# A nanobody against a tyrosine-rich bacterial surface

A tyrosine on a β-strand, with two more tyrosines nearby, marks this binding site on a carboxypeptidase regulatory-like domain-containing protein from Flavobacteriaceae. The binder is a nanobody, and both chains are numbered sequentially rather than by an antibody scheme. Every structure and binding effect described here is computed, not measured.

Target: MTGNKTITIAVLLVTLSSCISRLEQHALYGTVVNMQKHPIANCTIGETTTDSSGYFYLPEKRYNQFLLSELFIMEAPPIAYNIPVKKEGYKTTYISFINPRGGGTKKGASRNLDTIYLKKKINYRTNE

Starting nanobody: QVQLQESGGGLVQAGGSLRLSCAASGSISSFLFIDWDRQAPGKQRELVATIFLDGGTLYADSVKGRFTISRDNAKNTVYLQMNSLKPEDTAVYYCNARRPKGGSKLQSYWGQGTQVTVSS

Computed backbone of the complex, before any changes:
């Protein structure tokens, strides 16, 4: 006699605990070069560095959100990132992204950044 | 473990064409970067062309407009079409490829090279 109420409560608890996975940061890949198109090794990009040929990779980052919390929030939170590309003797540049409508739910989001150019600092004289 | 094998090198007269192939022993669909590099005797290795996972390409200025990199995922093969060859293109040509091996790290694979000789 109480089995229908118990099943209904169990189904409700499962649905309340369900999660959806959303994009926080794309997977990012590309190369870093100087203005003469020579690769820059050991350039810092977030938690990674470029290899001996100037290539880098950052894996996709995602976050989990309870399914029911999206019913109270009409849109997903905005996503933004601004990742510094750093090497001693070079001006820092940034990998930037913003989506005010938030991260999608589809896995495997990536950005090919192609070639990132770093400029040497002007007050750094190499001919001396 | 993926092995890369270059083929299609040889002797060609200036102005001629060659097509290099880089055959992989496994799927190439996971590689973020697939390159052709070259090294002439007494010179440092230089990048010739790159094809990215998404199909984007890069070329060295010295070959732009003459060389074309392409890929065939079904055949696990990358090609370098070399047109309007010059004696300066004489080198050993290597393919190499990089894919994620965990976290942010890349695993690199290199072929053994194929000789291209352009006679004047």

That tyrosine is the target's Y55, which all three binding loops (CDRs) reach. Its aromatic neighbors are Y29 and Y57, and the target's D51, N112 and D114 offer polar partners. Each candidate is built from, and compared with, the incumbent, the best design so far.

## CDR1 and CDR2 around Y55 and Y29

The first candidate changes T to L at position 50 and F to Y at position 52. In CDR2, T50 hydrogen-bonds to the target's Y55, while F52 lies against Y29, N112 and D114. The candidate is predicted to bind more tightly and becomes the incumbent. L50 trades the hydrogen bond for nonpolar contact with Y55. Y52 keeps the old contacts, touches G30, and adds hydrogen bonds to T31 and the D114 backbone. Its hydroxyl plausibly suits this polar edge, although either substitution could supply the gain.

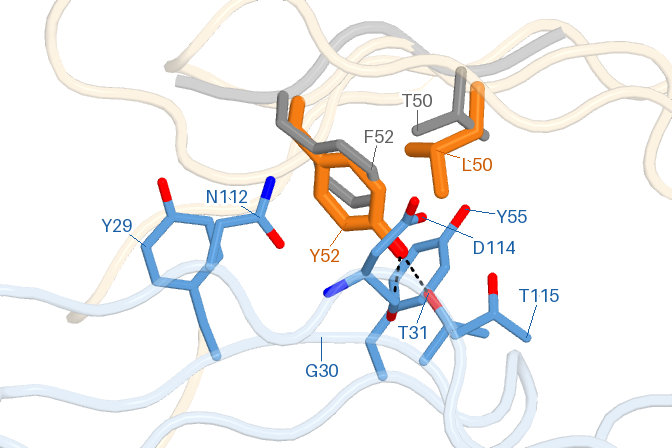
T to L at 50 and F to Y at 52 near target Y55, Y29, T31 and D114, with old side chains gray, new ones orange and target residues blue. Here and below, any dashes link polar atoms that lie close in one sampled model; a bond that most other predictions lack is treated as absent in the text.

Next come F to I at position 33 and D to I at position 54. F33, in CDR1, rests on the target's Y29, G30 and Y55, and D54, in CDR2, hydrogen-bonds to N112. This pair scores far below the incumbent, with no reliable binding arrangement. Losing either the flat ring or the polar partner for N112 could be responsible.

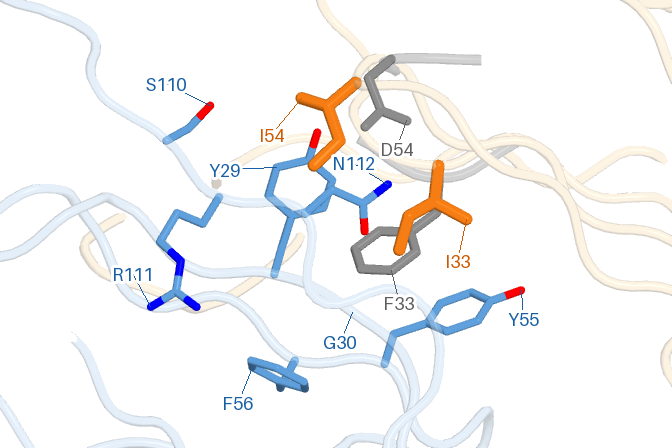
F to I at 33 and D to I at 54, laid onto the incumbent's pose near target Y29, Y55 and N112.

F to Y at position 33 adds only a hydroxyl to that same ring. The candidate comes out behind in the prediction. Y33 hydrogen-bonds to the target backbone at G30 and F56 but loses Y29, and the binder's S104 loses contact with T48. Accommodating the hydroxyl may cost more in packing than its bonds repay.

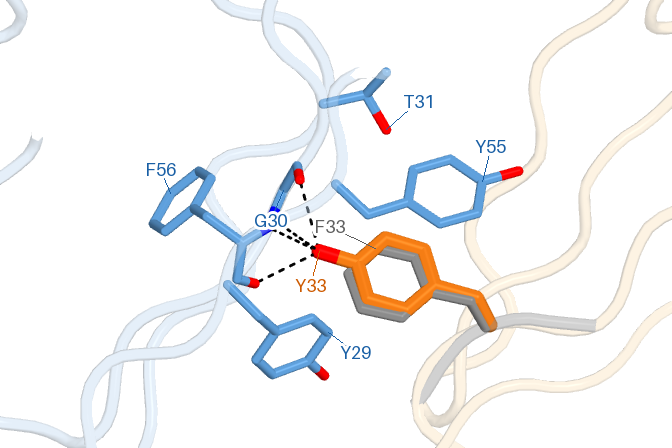
F to Y at 33, with target Y29, G30, Y55 and F56.

Another candidate combines F to W at position 33 with L to V at position 50, altering two side chains that touch the target's Y55. By the model, it is much less likely to bind, and no dependable pose emerges. A larger ring and a shorter aliphatic chain may fit poorly around Y55, but their effects cannot be separated.

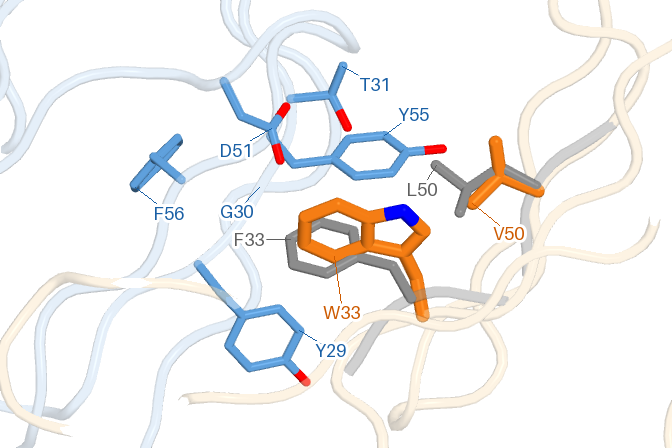
F to W at 33 and L to V at 50, overlaid on the incumbent's pose beside target Y29 and Y55.

## CDR2 and the edge at D114

The binder's L58 only grazes the target's T31 and T115. With L to Q at position 58, the candidate scores about level with the incumbent, which stays. Glutamine hydrogen-bonds to D114 and T115, but such bonds may merely replace those made with water.

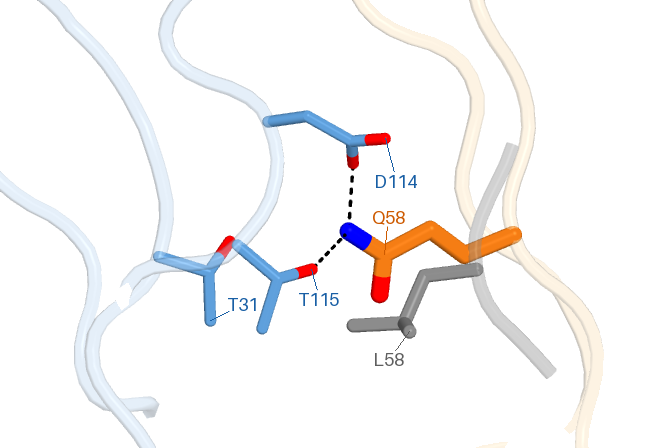
L to Q at 58, with target T31, D114 and T115.

L to K at position 58 replaces the same lightly engaged leucine. This substitution is predicted to stabilize the complex and is carried forward. K58 lies against the target's D114, forms a salt bridge with it and hydrogen-bonds to T115. The binder's Y52 gains a further hydrogen bond to D114 while losing G30, and S104 gains a backbone hydrogen bond to T48. Since neutral glutamine reaches the same partners without benefit, the positive charge is the likely advantage.

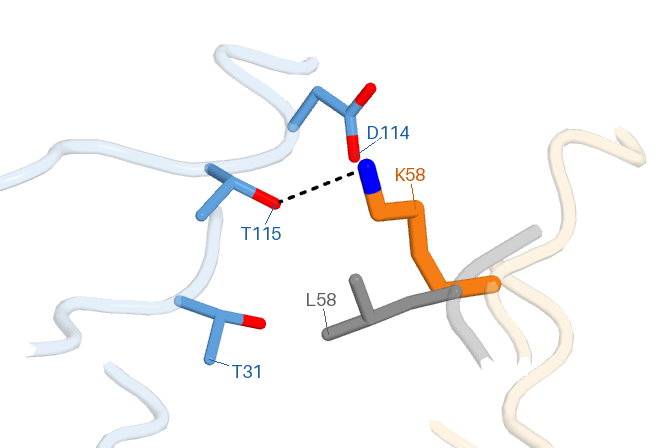
L to K at 58, with target T31, D114 and T115.

Y to H at position 52 and K to Y at position 58 together replace both of those partners of the target's D114. The candidate falls far behind in the prediction, and its placement is uncertain. Tyrosine cannot supply the salt bridge, and the shorter histidine may not span the distance from Y29 to T31.

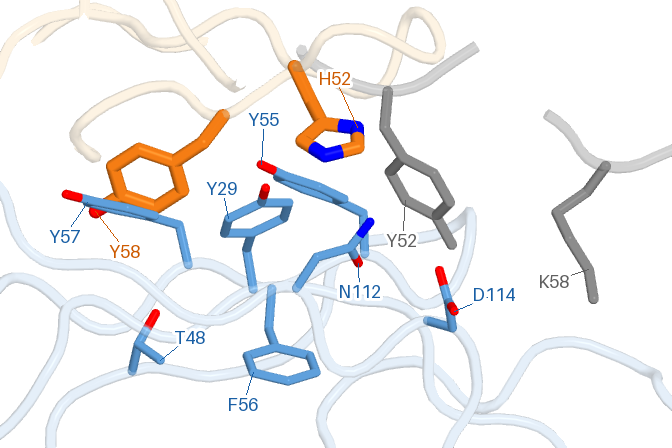
Y to H at 52 and K to Y at 58, with target residues including Y29, N112 and D114.

The next pair is L to Q at position 50, the contact with the target's Y55, and Y to K at position 52, the ring beside Y29 and D114. Binding is predicted to be much weaker. Q50 hydrogen-bonds to Y55 and K52 forms a salt bridge with D114, but K58 loses its own bridge and the bond to T31 disappears. The lysines may compete for one carboxylate, though the polar residue at 50 could also contribute.

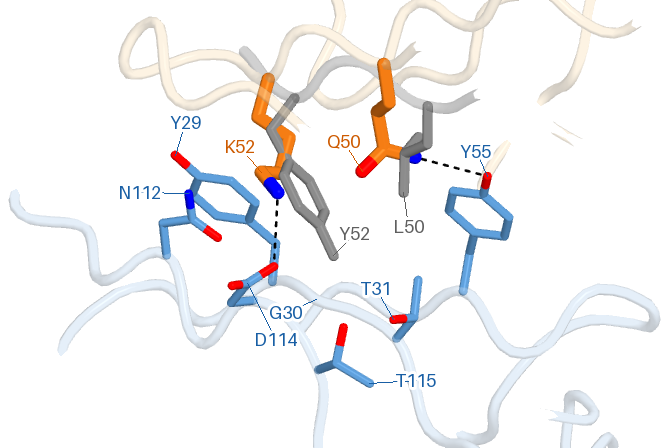
L to Q at 50 and Y to K at 52, with target Y29, T31, Y55 and D114.

F to W at position 33 returns, now with Y to M at position 52, so both rings touching the target's Y29 change. The result scores below the incumbent. W33 keeps the phenylalanine's contacts, showing that tryptophan can be accommodated in the model. M52, however, only brushes N112 and D114, while the binder's L50 loses Y55 and D54 loses N112. A loosened CDR2 is a plausible cause.

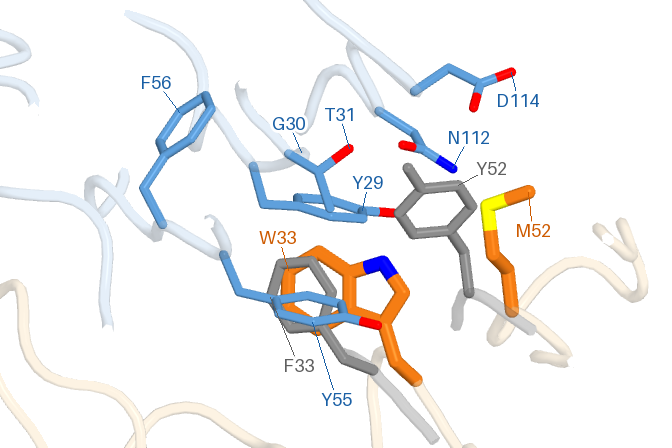
F to W at 33 and Y to M at 52, with target Y29, Y55, N112 and D114.

## CDR3 and CDR1 along the aromatic strand

In CDR3, L106 nestles against the target's Y55, F56 and Y57. L to F at position 106 is predicted to destabilize the complex greatly. F106 keeps those partners and, like the binder's R98, gains packing against D51. The contacts do not explain the loss, although crowding is possible.

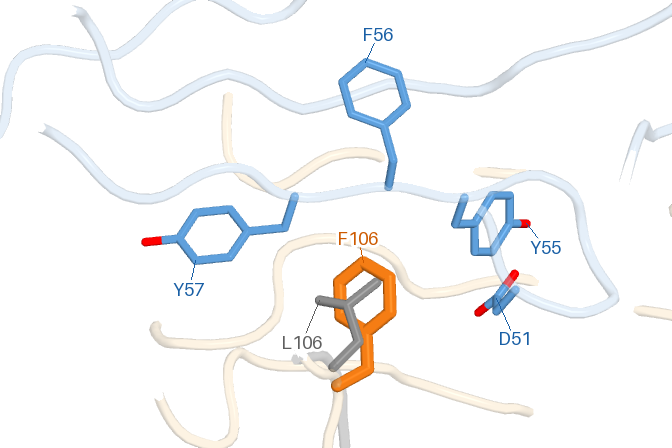
L to F at 106, with target D51, Y55, F56 and Y57.

F to M at position 33 and Y to N at position 52 remove the ring over the target's G30 and Y55 and the ring that bonds to T31 and D114. This candidate is far less likely to bind, by the model, which cannot place it reliably. Neither replacement offers a broad, flat face, which may matter beside Y29.

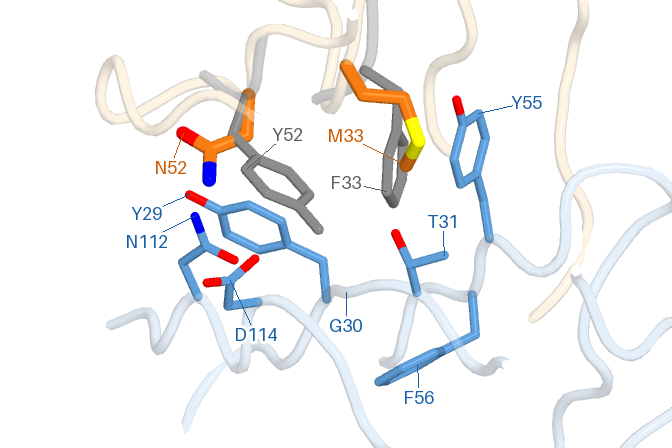
F to M at 33 and Y to N at 52, laid onto the incumbent's pose near target Y29, Y55 and D114.

S104, in CDR3, touches the target's L58 and bonds to T48 through its own backbone. S to R at position 104 scores far below the incumbent. Arginine keeps that bond, contacts E47, T48 and P59, and hydrogen-bonds to the E47 backbone. Meanwhile the binder's K58 loses its salt bridge with D114, suggesting that a local gain disturbs the fit elsewhere.

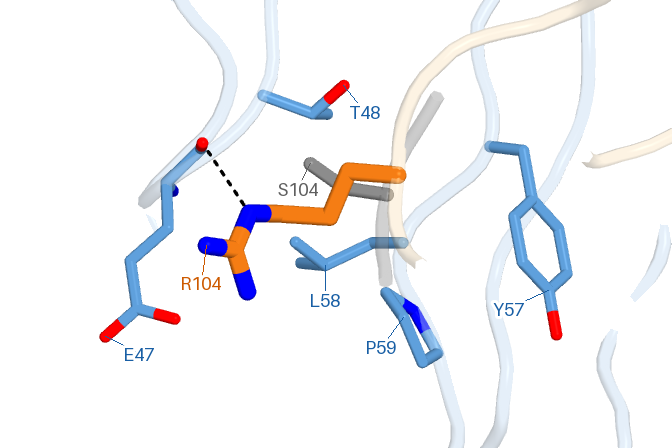
S to R at 104, with target E47, T48, L58 and P59.

F to L at position 33 changes only the side chain against the target's Y29, G30 and Y55. Predicted binding is far weaker, and the model finds no convincing pose. Hydrophobicity alone is apparently insufficient here, and aromatic shape seems to matter.

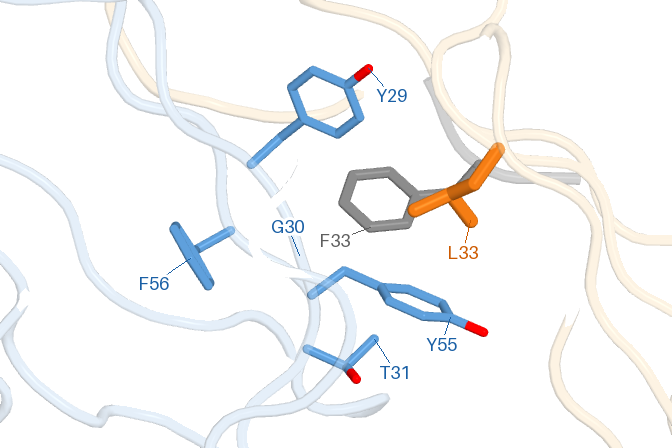
F to L at 33, with target Y29, G30 and Y55.

R98, in CDR3, forms a salt bridge with the target's D51, hydrogen-bonds to S53 and leans on Y55. With R to Y at position 98, the candidate comes out far behind in the prediction and lacks a trustworthy pose. Tyrosine probably cannot replace arginine's combination of reach and positive charge.

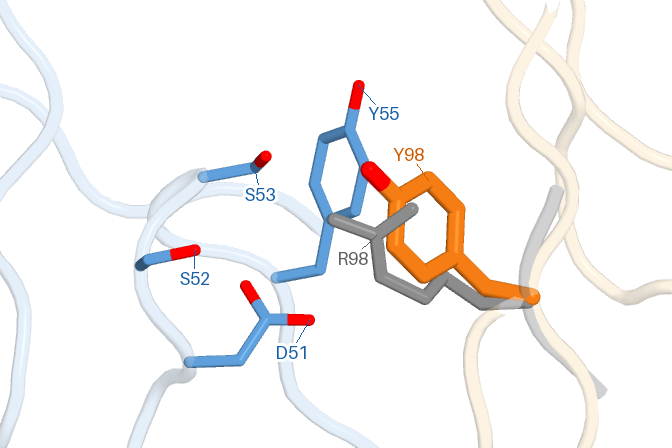
R to Y at 98, overlaid on the incumbent's pose beside target D51, S53 and Y55.

L to F at position 32 is paired with L to M at position 106. L32, in CDR1, touches the target's Y29 and Y57, while L106 spans Y55 to Y57. The pair is predicted to bind more weakly. F32 keeps both partners, but M106 retains only Y57. That lost packing may explain the decline, though neither substitution is tested alone.

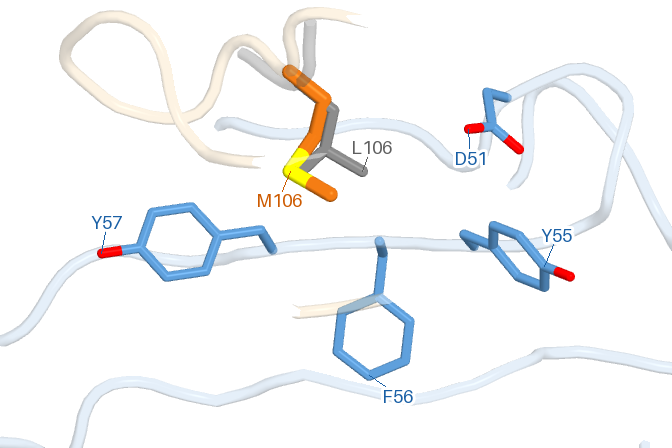
L to M at 106, with target Y55, F56 and Y57.

## The whole interface

The best design carries T to L at position 50, F to Y at position 52 and L to K at position 58. It scores far above the starting nanobody, and its predicted interface is moderately confident.

Final nanobody: QVQLQESGGGLVQAGGSLRLSCAASGSISSFLFIDWDRQAPGKQRELVALIYLDGGTKYADSVKGRFTISRDNAKNTVYLQMNSLKPEDTAVYYCNARRPKGGSKLQSYWGQGTQVTVSS

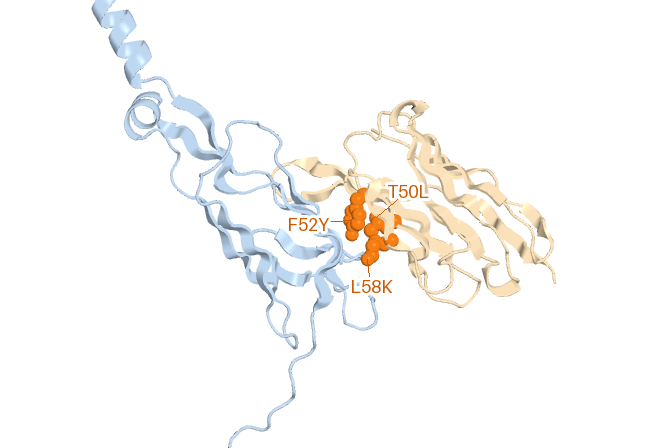
The final complex, with the target pale blue, the binder pale orange and side chains that differ from the start as orange spheres.

The predictions favor close, mostly nonpolar packing over the target's Y29, Y55 and Y57. On the binder, that means phenylalanine at 33 and leucine at 106, supported by leucines at 32 and 50. Around this center, they favor matched polar partners: arginine at 98 for the target's D51, tyrosine at 52 for T31 and D114, and lysine at 58 for D114. Serine at 104 is preferred to arginine.

The predictions argue against losing the ring at 33 or adding a hydroxyl to it, putting phenylalanine at 106, and giving up either the D51 or the D114 salt bridge. Extra contacts alone are a poor guide, especially when they displace existing ones.